Antibody Fv replacements against a RelE/StbE family toxin

The target was a type II toxin-antitoxin system mRNA interferase toxin of the RelE/StbE family, from Bacteria candidate phyla.

Target sequence: MMNIRFHKNFEKQYKKLKKREQKKVQERLELFLKNPFNSQLNNHSLKGRYTDYRSINITGDLRAIYKFISEEECIFVVVDSHSNLYS

Starting Fv, numbered sequentially along each chain: VH: EVQLVESGGGLVQPGRSLRLSCTASGFTSLAQTMDWVRQAPGKGLEWVAEIIALIRLIHTEYAESVKGRFTISRDDSKSIVYLQMNSLRTEDTALYYCTRQELFLGSNDTHSAIDVWGKGTTVTVSS VL: DIQMTQSPSSVSASVGDRVTITCRASQSVDDDLNWYQQKPGKAPKLLIYKASSLHSGVPSRFSGSGSGTDFTLTISSLQPEDFASYFCQQDYGKVLTFGGGTKVEME

Structure prediction before any mutation:
Amino acid sequence: MMNIRFHKNFEKQYKKLKKREQKKVQERLELFLKNPFNSQLNNHSLKGRYTDYRSINITGDLRAIYKFISEEECIFVVVDSHSNLYS
Amino acid sequence: EVQLVESGGGLVQPGRSLRLSCTASGFTSLAQTMDWVRQAPGKGLEWVAEIIALIRLIHTEYAESVKGRFTISRDDSKSIVYLQMNSLRTEDTALYYCTRQELFLGSNDTHSAIDVWGKGTTVTVSS
Amino acid sequence: DIQMTQSPSSVSASVGDRVTITCRASQSVDDDLNWYQQKPGKAPKLLIYKASSLHSGVPSRFSGSGSGTDFTLTISSLQPEDFASYFCQQDYGKVLTFGGGTKVEME
């Protein structure tokens, strides 16, 4: 079972999300725990300033960014819109 | 099957404190959104507080009428939710329900509603 | 906070009647609106979520409609077990609020 940790920045951004978006984060992280590579998540590695990080889709626009700290532990660091992440 | 059992209600004087407990069973433990909802005698439903627990991520919200006086929390086991009620007032007199929100998945979105209610525990604040 | 105004506060009706209950939000809540039924001495139970979706086991005589600020719960043909109080509840804001309730009672 993958252990998930949350960076303080992720927690701050989560609190600012609309309630419907917070519910979607809950759903997607449960899906991640069952199968991190479920196709609905579009789990993929990132480049540029997010080298060594991965992205999963929360909504059509909203993304969660994480990295592995070990084979069995990861840390989520950002939840933000696609445009904000890649602009 | 999810079951919720409240305890800790009673008769207290104004200005005093009381802690309600809600024991949950039958949960899958991945994510939990739980609320306290109260109902004064002969009155309607009033939402009090919410705790969203996603693994170790905790988020809480409060009704304006209780903000600063009440604290919702959970213990490390994830099977007990508390409502700490400080500076109690007579208008806090009510039957307090522990509740769970369920997520209802749609093709494009996710909705929630309270689908599990406990039987409630009575709090009476009176001189 | 989003205020939910429910009307009527009570209605007297007979078995077989069509009963309509309305709920108005002080600002748009999209379709994040739920309906609950509460019988005397019992905890509420969920009837409708997402404004119009029936919860499992709810009879088809119950229907919900609306979006934004104006919502309606309809019971197409009232049955004896439908005499109860009904509450709307918005789940759009981080602070949840209920309507004041509508008591449906036997004429």
């Amino acid at each position: 079972m993958m252990n998930i940790r949350f960076h303080k920045n992720f927690e701050k951004q989560y609190k600012k999300l609309k309630k419907r978006e917070q519910k979607k984060v809950q759903e997607r992280l449960e899906l991640f725990l069952k199968n991190p590579f479920n196709s609905q998540l579009n789990n993929h590695s990132l480049k540029g300033r997010y080298t060594d990080y991965r992205s999963i889709n929360i909504t059509g626009d909203l993304r969660a960014i994480y990295k592995f700290i070990s084979e069995e532990e990861c840390i989520f660091v950002v939840v933000d819109s696609h445009s904000n992440l890649y602009s | 099957e999810v079951q919720l059992v409240e305890s800790g209600g009673g008769l207290v004087q104004p200005g005093r404190s009381l802690r309600l407990s809600c024991t949950a069973s039958g949960f899958t433990s991945l994510a939990q959104t739980m609320d306290w909802v109260r109902q004064a005698p002969g009155k309607g439903l009033e939402w009090v507080a919410e705790i969203i627990a996603l693994i170790r991520l905790i988020h809480t919200e409060y009704a304006e009428s209780v903000k600063g006086r009440f604290t919702i929390s959970r213990d490390d086991s994830k099977s007990i939710v508390y409502l700490q009620m400080n500076s109690l007032r007579t208008e806090d007199t009510a039957l307090y329900y522990c509740t769970r929100q369920e997520l209802f998945l749609g093709s494009n979105d996710t909705h929630s509603a309270i689908d599990v209610w406990g039987k409630g525990t009575t709090v009476t604040v009176s001189s | 906070d989003i205020q939910m105004t429910q009307s009527p506060s009570s209605v007297s009706a007979s078995v077989g009647d069509r009963v309509t209950i309305t709920c108005r939000a002080s600002q748009s809540v999209d379709d994040d609106l739920n309906w609950y039924q509460q019988k005397p001495g019992k905890a509420p139970k969920l009837l409708i979520y997402k404004a119009s979706s029936l919860h499992s086991g709810v009879p088809s005589r119950f229907s919900g409609s609306g979006s934004g600020t104006d919502f309606t719960l309809t019971i197409s043909s009232l049955q004896p077990e439908d005499f109860a109080s009904y509450f709307c509840q918005q789940d759009y804001g981080k602070v949840l609020t209920f309507g004041g309730g509508t008591k449906v009672e036997m004429e």

All structures and binding changes here were computed by a model, and none was measured.

Round 1 combined heavy-chain S112E with light-chain D31Y and G93Y, and predicted affinity fell sharply. S112 had hydrogen-bonded to target K23, D31 had formed a salt bridge with target R20, and G93 had grazed target K19. The variant had no reliable pose, so crowding by the larger side chains was only a possible cause.

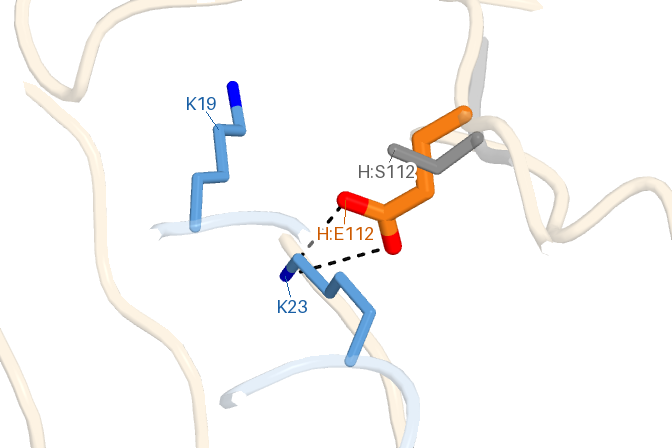
Heavy-chain S112E with target K19 and K23, showing the old side chain in gray, the new one in orange and target residues in blue. Each close-up shows one of several predicted models, with close polar atoms joined by dashes; a bond that most other predictions lack is treated as absent in the text.

Round 2 tried heavy-chain A31Y and T33L with light-chain D32E. The predicted effect was strongly negative. The A31 backbone had hydrogen-bonded to target E30, T33 had bonded to target Q26, and D32 had paired with target R20. Leucine lacks threonine's hydroxyl, but without a dependable structure no single replacement could be blamed.

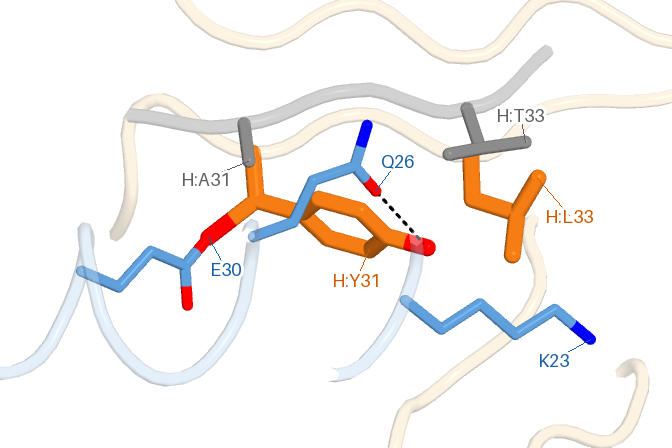
Heavy-chain A31Y and T33L with target K23, Q26 and E30.

In round 3, heavy-chain E50Y plus light-chain D91W was computed to be highly unfavorable. Both acids had formed salt bridges with target K19, and D91 also with target K23. The new arrangement was uncertain, but bulky neutral rings would not balance those lysine charges.

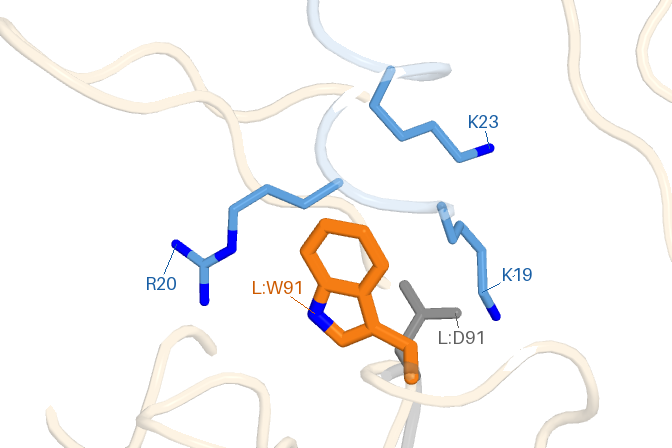
Light-chain D91W with target K19, R20 and K23.

Round 4 introduced light-chain D31W and D32Q, and predicted affinity decreased greatly. Both CDR-L1 aspartates had formed salt bridges with target R20. The variant could not be placed reliably, leaving lost charge and added bulk as possible contributors.

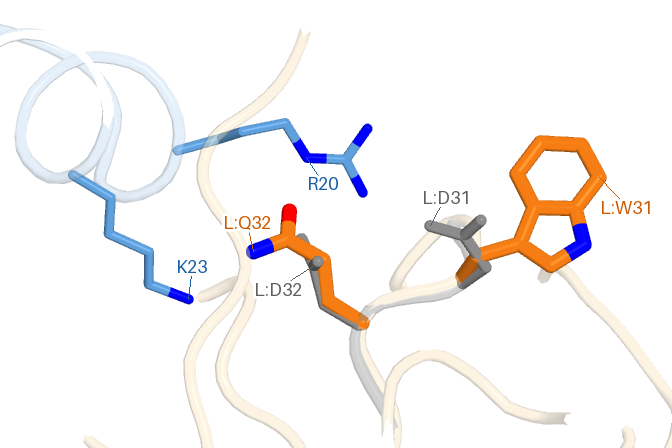
Light-chain D31W and D32Q, overlaid on the earlier pose, with target R20 and K23.

With heavy-chain L57E alone in round 5, predicted affinity fell. This CDR-H2 leucine had rested against target F6, E11 and Y14, whereas glutamate paired with target K15. The pose shifted: heavy-chain I55 left target I4 and L33 for Y14, and heavy-chain E50 lost its bridge to target K19. The new charge pair apparently could not replace a nonpolar side chain on the aromatic patch.

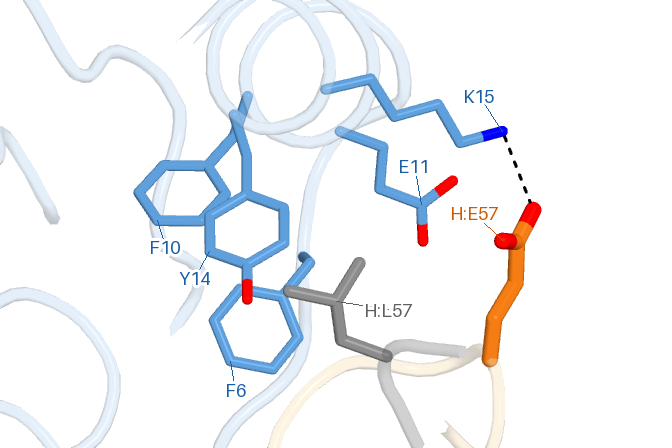
Heavy-chain L57E with target F6, F10, E11, Y14 and K15.

Round 6 made heavy-chain T110D and H111Q in CDR-H3, with a large negative predicted effect. T110 had hydrogen-bonded to target E27, and H111 to target R20. No trustworthy pose emerged, although repulsion between the new aspartate and E27 was plausible.

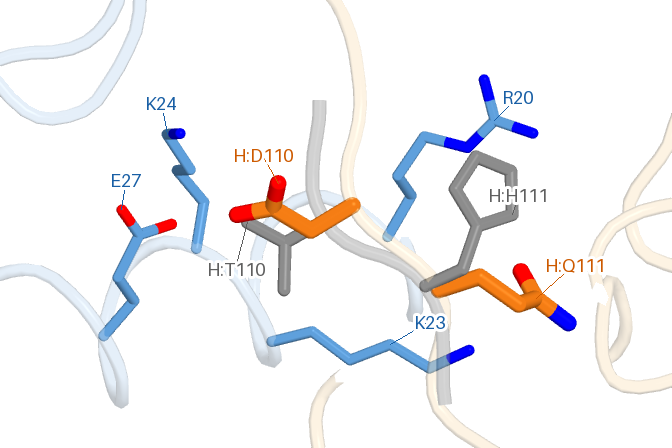
Heavy-chain T110D and H111Q, overlaid on the earlier pose, with target R20, K23, K24 and E27.

Round 7 joined heavy-chain I52L and L57I to light-chain D91N. Predicted affinity fell steeply. I52 had lain against target Q26, and L57 against the aromatic patch. These conservative-looking replacements altered side-chain branching and removed the charge facing target K19 and K23. Either could have mattered, and the complex was too uncertain to tell.

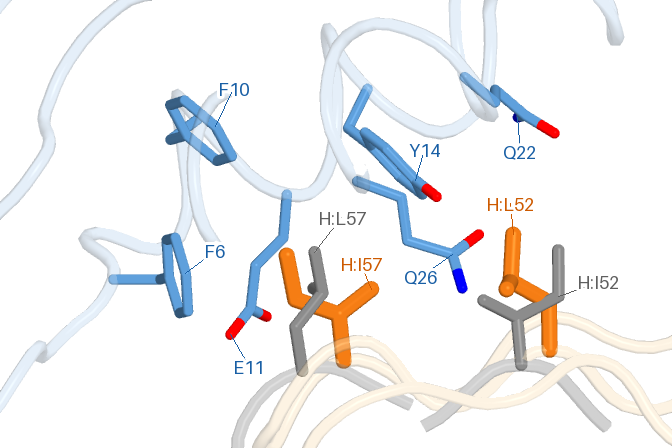
Heavy-chain I52L and L57I with target F6, F10, E11, Y14, Q22 and Q26.

Heavy-chain E50Y and T110W, in round 8, were computed to be very unfavorable. Large rings replaced the acid paired with target K19 and the small hydroxyl side chain bonded to target E27. They may have fitted poorly, but there was no credible pose to check.

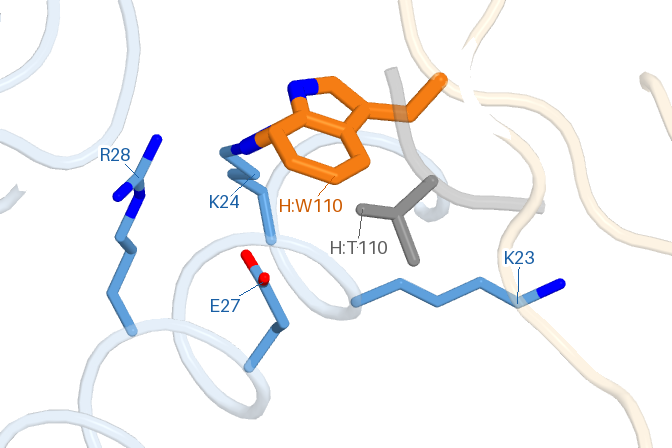
Heavy-chain T110W with target K23, K24, E27 and R28.

Round 9 tested light-chain D31N, D32E and K94D, and predicted affinity stayed about level. Both CDR-L1 bridges to target R20 disappeared, and position 94 traded hydrogen bonds to the backbone of target K15 and L17 for contact with K19. The pose shifted, bringing heavy-chain L54 onto target F6 and Y14, which perhaps compensated. Those bridges therefore seemed dispensable in this setting, but the variant was not kept.

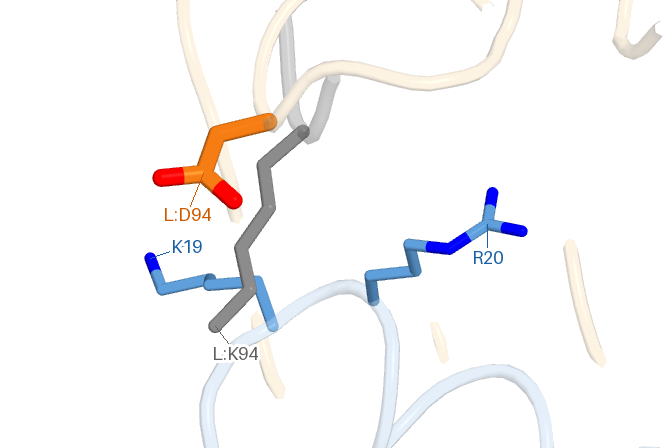
Light-chain K94D with target K19 and R20, the old binder overlaid on the new pose.

Round 10 brought heavy-chain E50L and H59Y together with light-chain K94H, and predicted affinity decreased sharply. H59 had leaned on target Y14 and K15, and K94 had bonded to the nearby target backbone. The new contacts could not be established. Every variant replacing E50 had now fared badly, suggesting that its acid mattered, though it was never changed alone.

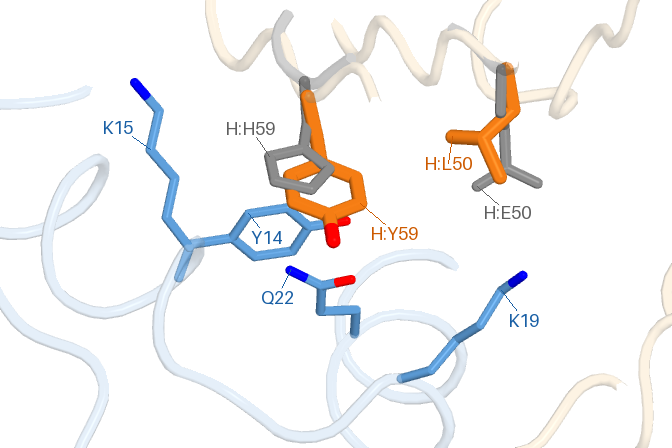
Heavy-chain E50L and H59Y, overlaid on the earlier pose, with target Y14, K15, K19 and Q22.

Round 11 made only light-chain G93S, and predicted affinity rose greatly. Where glycine had merely brushed target K19, serine made a backbone hydrogen bond to it. Serine is less flexible and may have steadied CDR-L3 in a useful shape. This variant replaced the start as the working design.

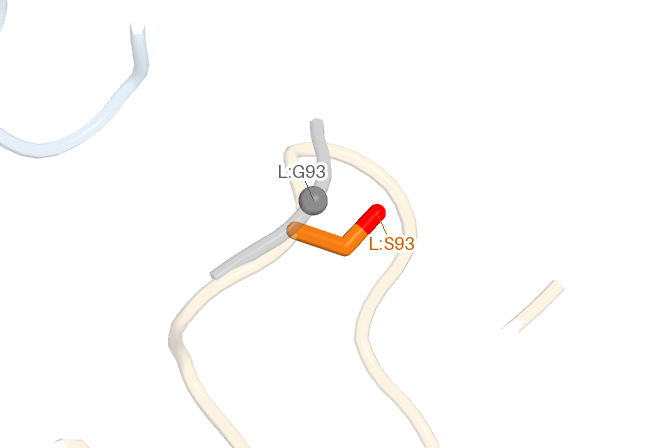
Light-chain G93S, with no target residue near enough to be drawn.

In round 12, heavy-chain L57F and L103I with light-chain S93L had a negative predicted effect. Phenylalanine reached target K15 but lost the contact with target F10 that leucine made in the working design. Position 103 left target K23 and only skimmed Q26. Since L93 kept the backbone bond to target K19, poorer heavy-chain packing was a reasonable guess, and the working design stood.

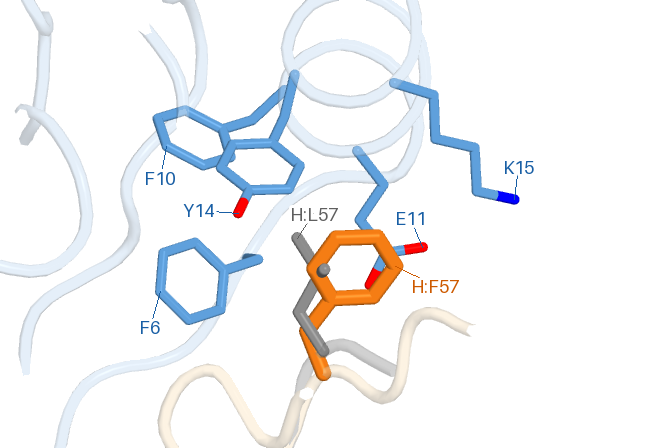
Heavy-chain L57F with target F6, F10, E11, Y14 and K15.

Round 13 paired heavy-chain R56S with L105R, and predicted affinity increased. Arginine preserved leucine's packing against target E27 and added a salt bridge, as its long, positively tipped side chain allows. Position 56 remained marginal, near target F6. The bridge may have helped, but the two effects were not separated. Both replacements were carried forward.

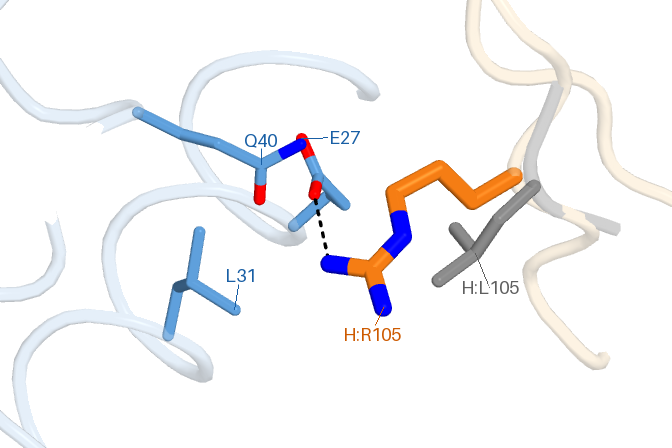
Heavy-chain L105R with target E27, L31 and Q40.

Round 14 combined heavy-chain N108D and I114M with light-chain D30R, which was computed to be favorable. Position 108 still hardly reached target K24, and 114 had no persistent target contact. Light-chain R30 and Y92 now packed against target R20, although R30 brought like charges together, and light-chain D91 and S93 lost their bonds to target K19. These mixed changes did not clearly explain the gain. All three replacements entered the working design.

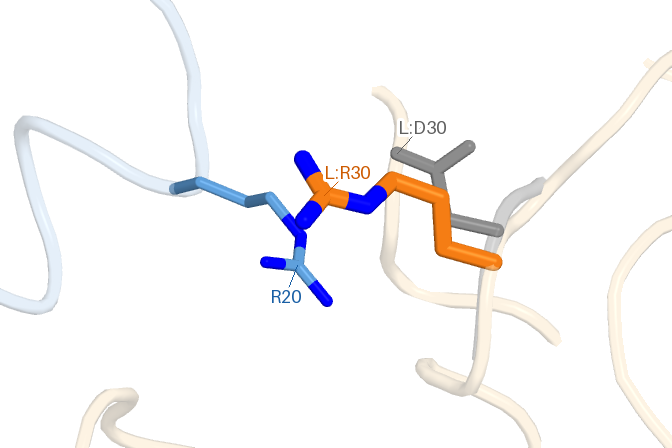
Light-chain D30R with target R20.

Round 15 tried heavy-chain T110Y alone, and predicted affinity fell a long way. Threonine had been nestled against target K23 and E27, while tyrosine engaged only E27, with a hydrogen bond. The light-chain bonds to target K19 returned, but heavy-chain T33, E50 and I58 lost theirs to target Q26, K19 and K15, respectively. The ring probably disturbed the wider fit, so threonine stayed.

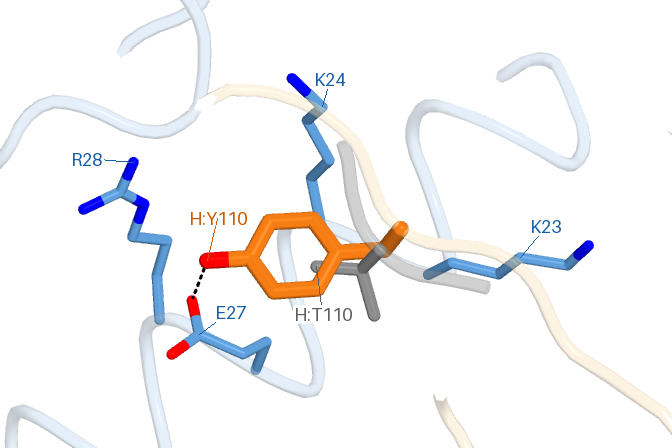
Heavy-chain T110Y with target K23, K24, E27 and R28.

In round 16, heavy-chain R105A with light-chain K94H left predicted affinity essentially unchanged. Alanine still touched target E27 without the salt bridge. Histidine kept the bond to the target L17 backbone, lost that to K15 and added contact with Q22. Either the bridge contributed little or the replacements offset each other. Neither was adopted.

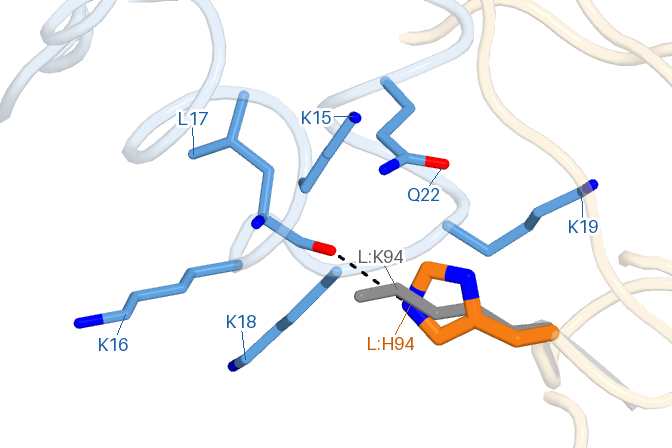
Light-chain K94H with target K15, K16, L17, K18, K19 and Q22.

The best design overall came from round 14, with predicted affinity far above the start and a confidently modelled interface. It carried heavy-chain R56S, L105R, N108D and I114M, plus light-chain D30R and G93S.

Its sequence: VH: EVQLVESGGGLVQPGRSLRLSCTASGFTSLAQTMDWVRQAPGKGLEWVAEIIALISLIHTEYAESVKGRFTISRDDSKSIVYLQMNSLRTEDTALYYCTRQELFRGSDDTHSAMDVWGKGTTVTVSS VL: DIQMTQSPSSVSASVGDRVTITCRASQSVRDDLNWYQQKPGKAPKLLIYKASSLHSGVPSRFSGSGSGTDFTLTISSLQPEDFASYFCQQDYSKVLTFGGGTKVEME

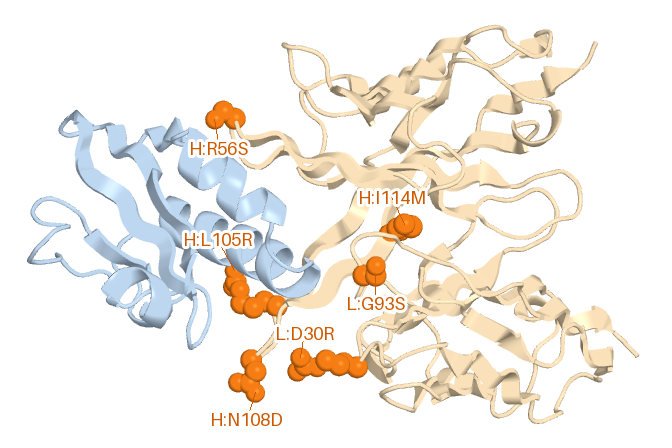
The whole final complex, with the target pale blue, the binder pale orange and side chains that differ from the start as orange spheres.

Against this target, the predictions favored aliphatic side chains at heavy-chain 54, 55 and 57, covering the patch around target F6, F10, Y14, L29 and L33. Leucine did best at 57. They also favored acids at heavy-chain 50 and light-chain 91 facing target K19 and K23, and small hydroxyl residues at heavy-chain 33 and 112 facing target Q26 and K23, though those positions were only changed in combinations. Single replacements supported serine over glycine at light-chain 93 and threonine over tyrosine at heavy-chain 110. The case for heavy-chain R105 beside target E27, or for light-chain D31 and D32 beside target R20, was weaker. The predictions argued against putting an acid on the aromatic patch or bulky rings in place of the compact polar residues, even when the replacement gained a bond of its own.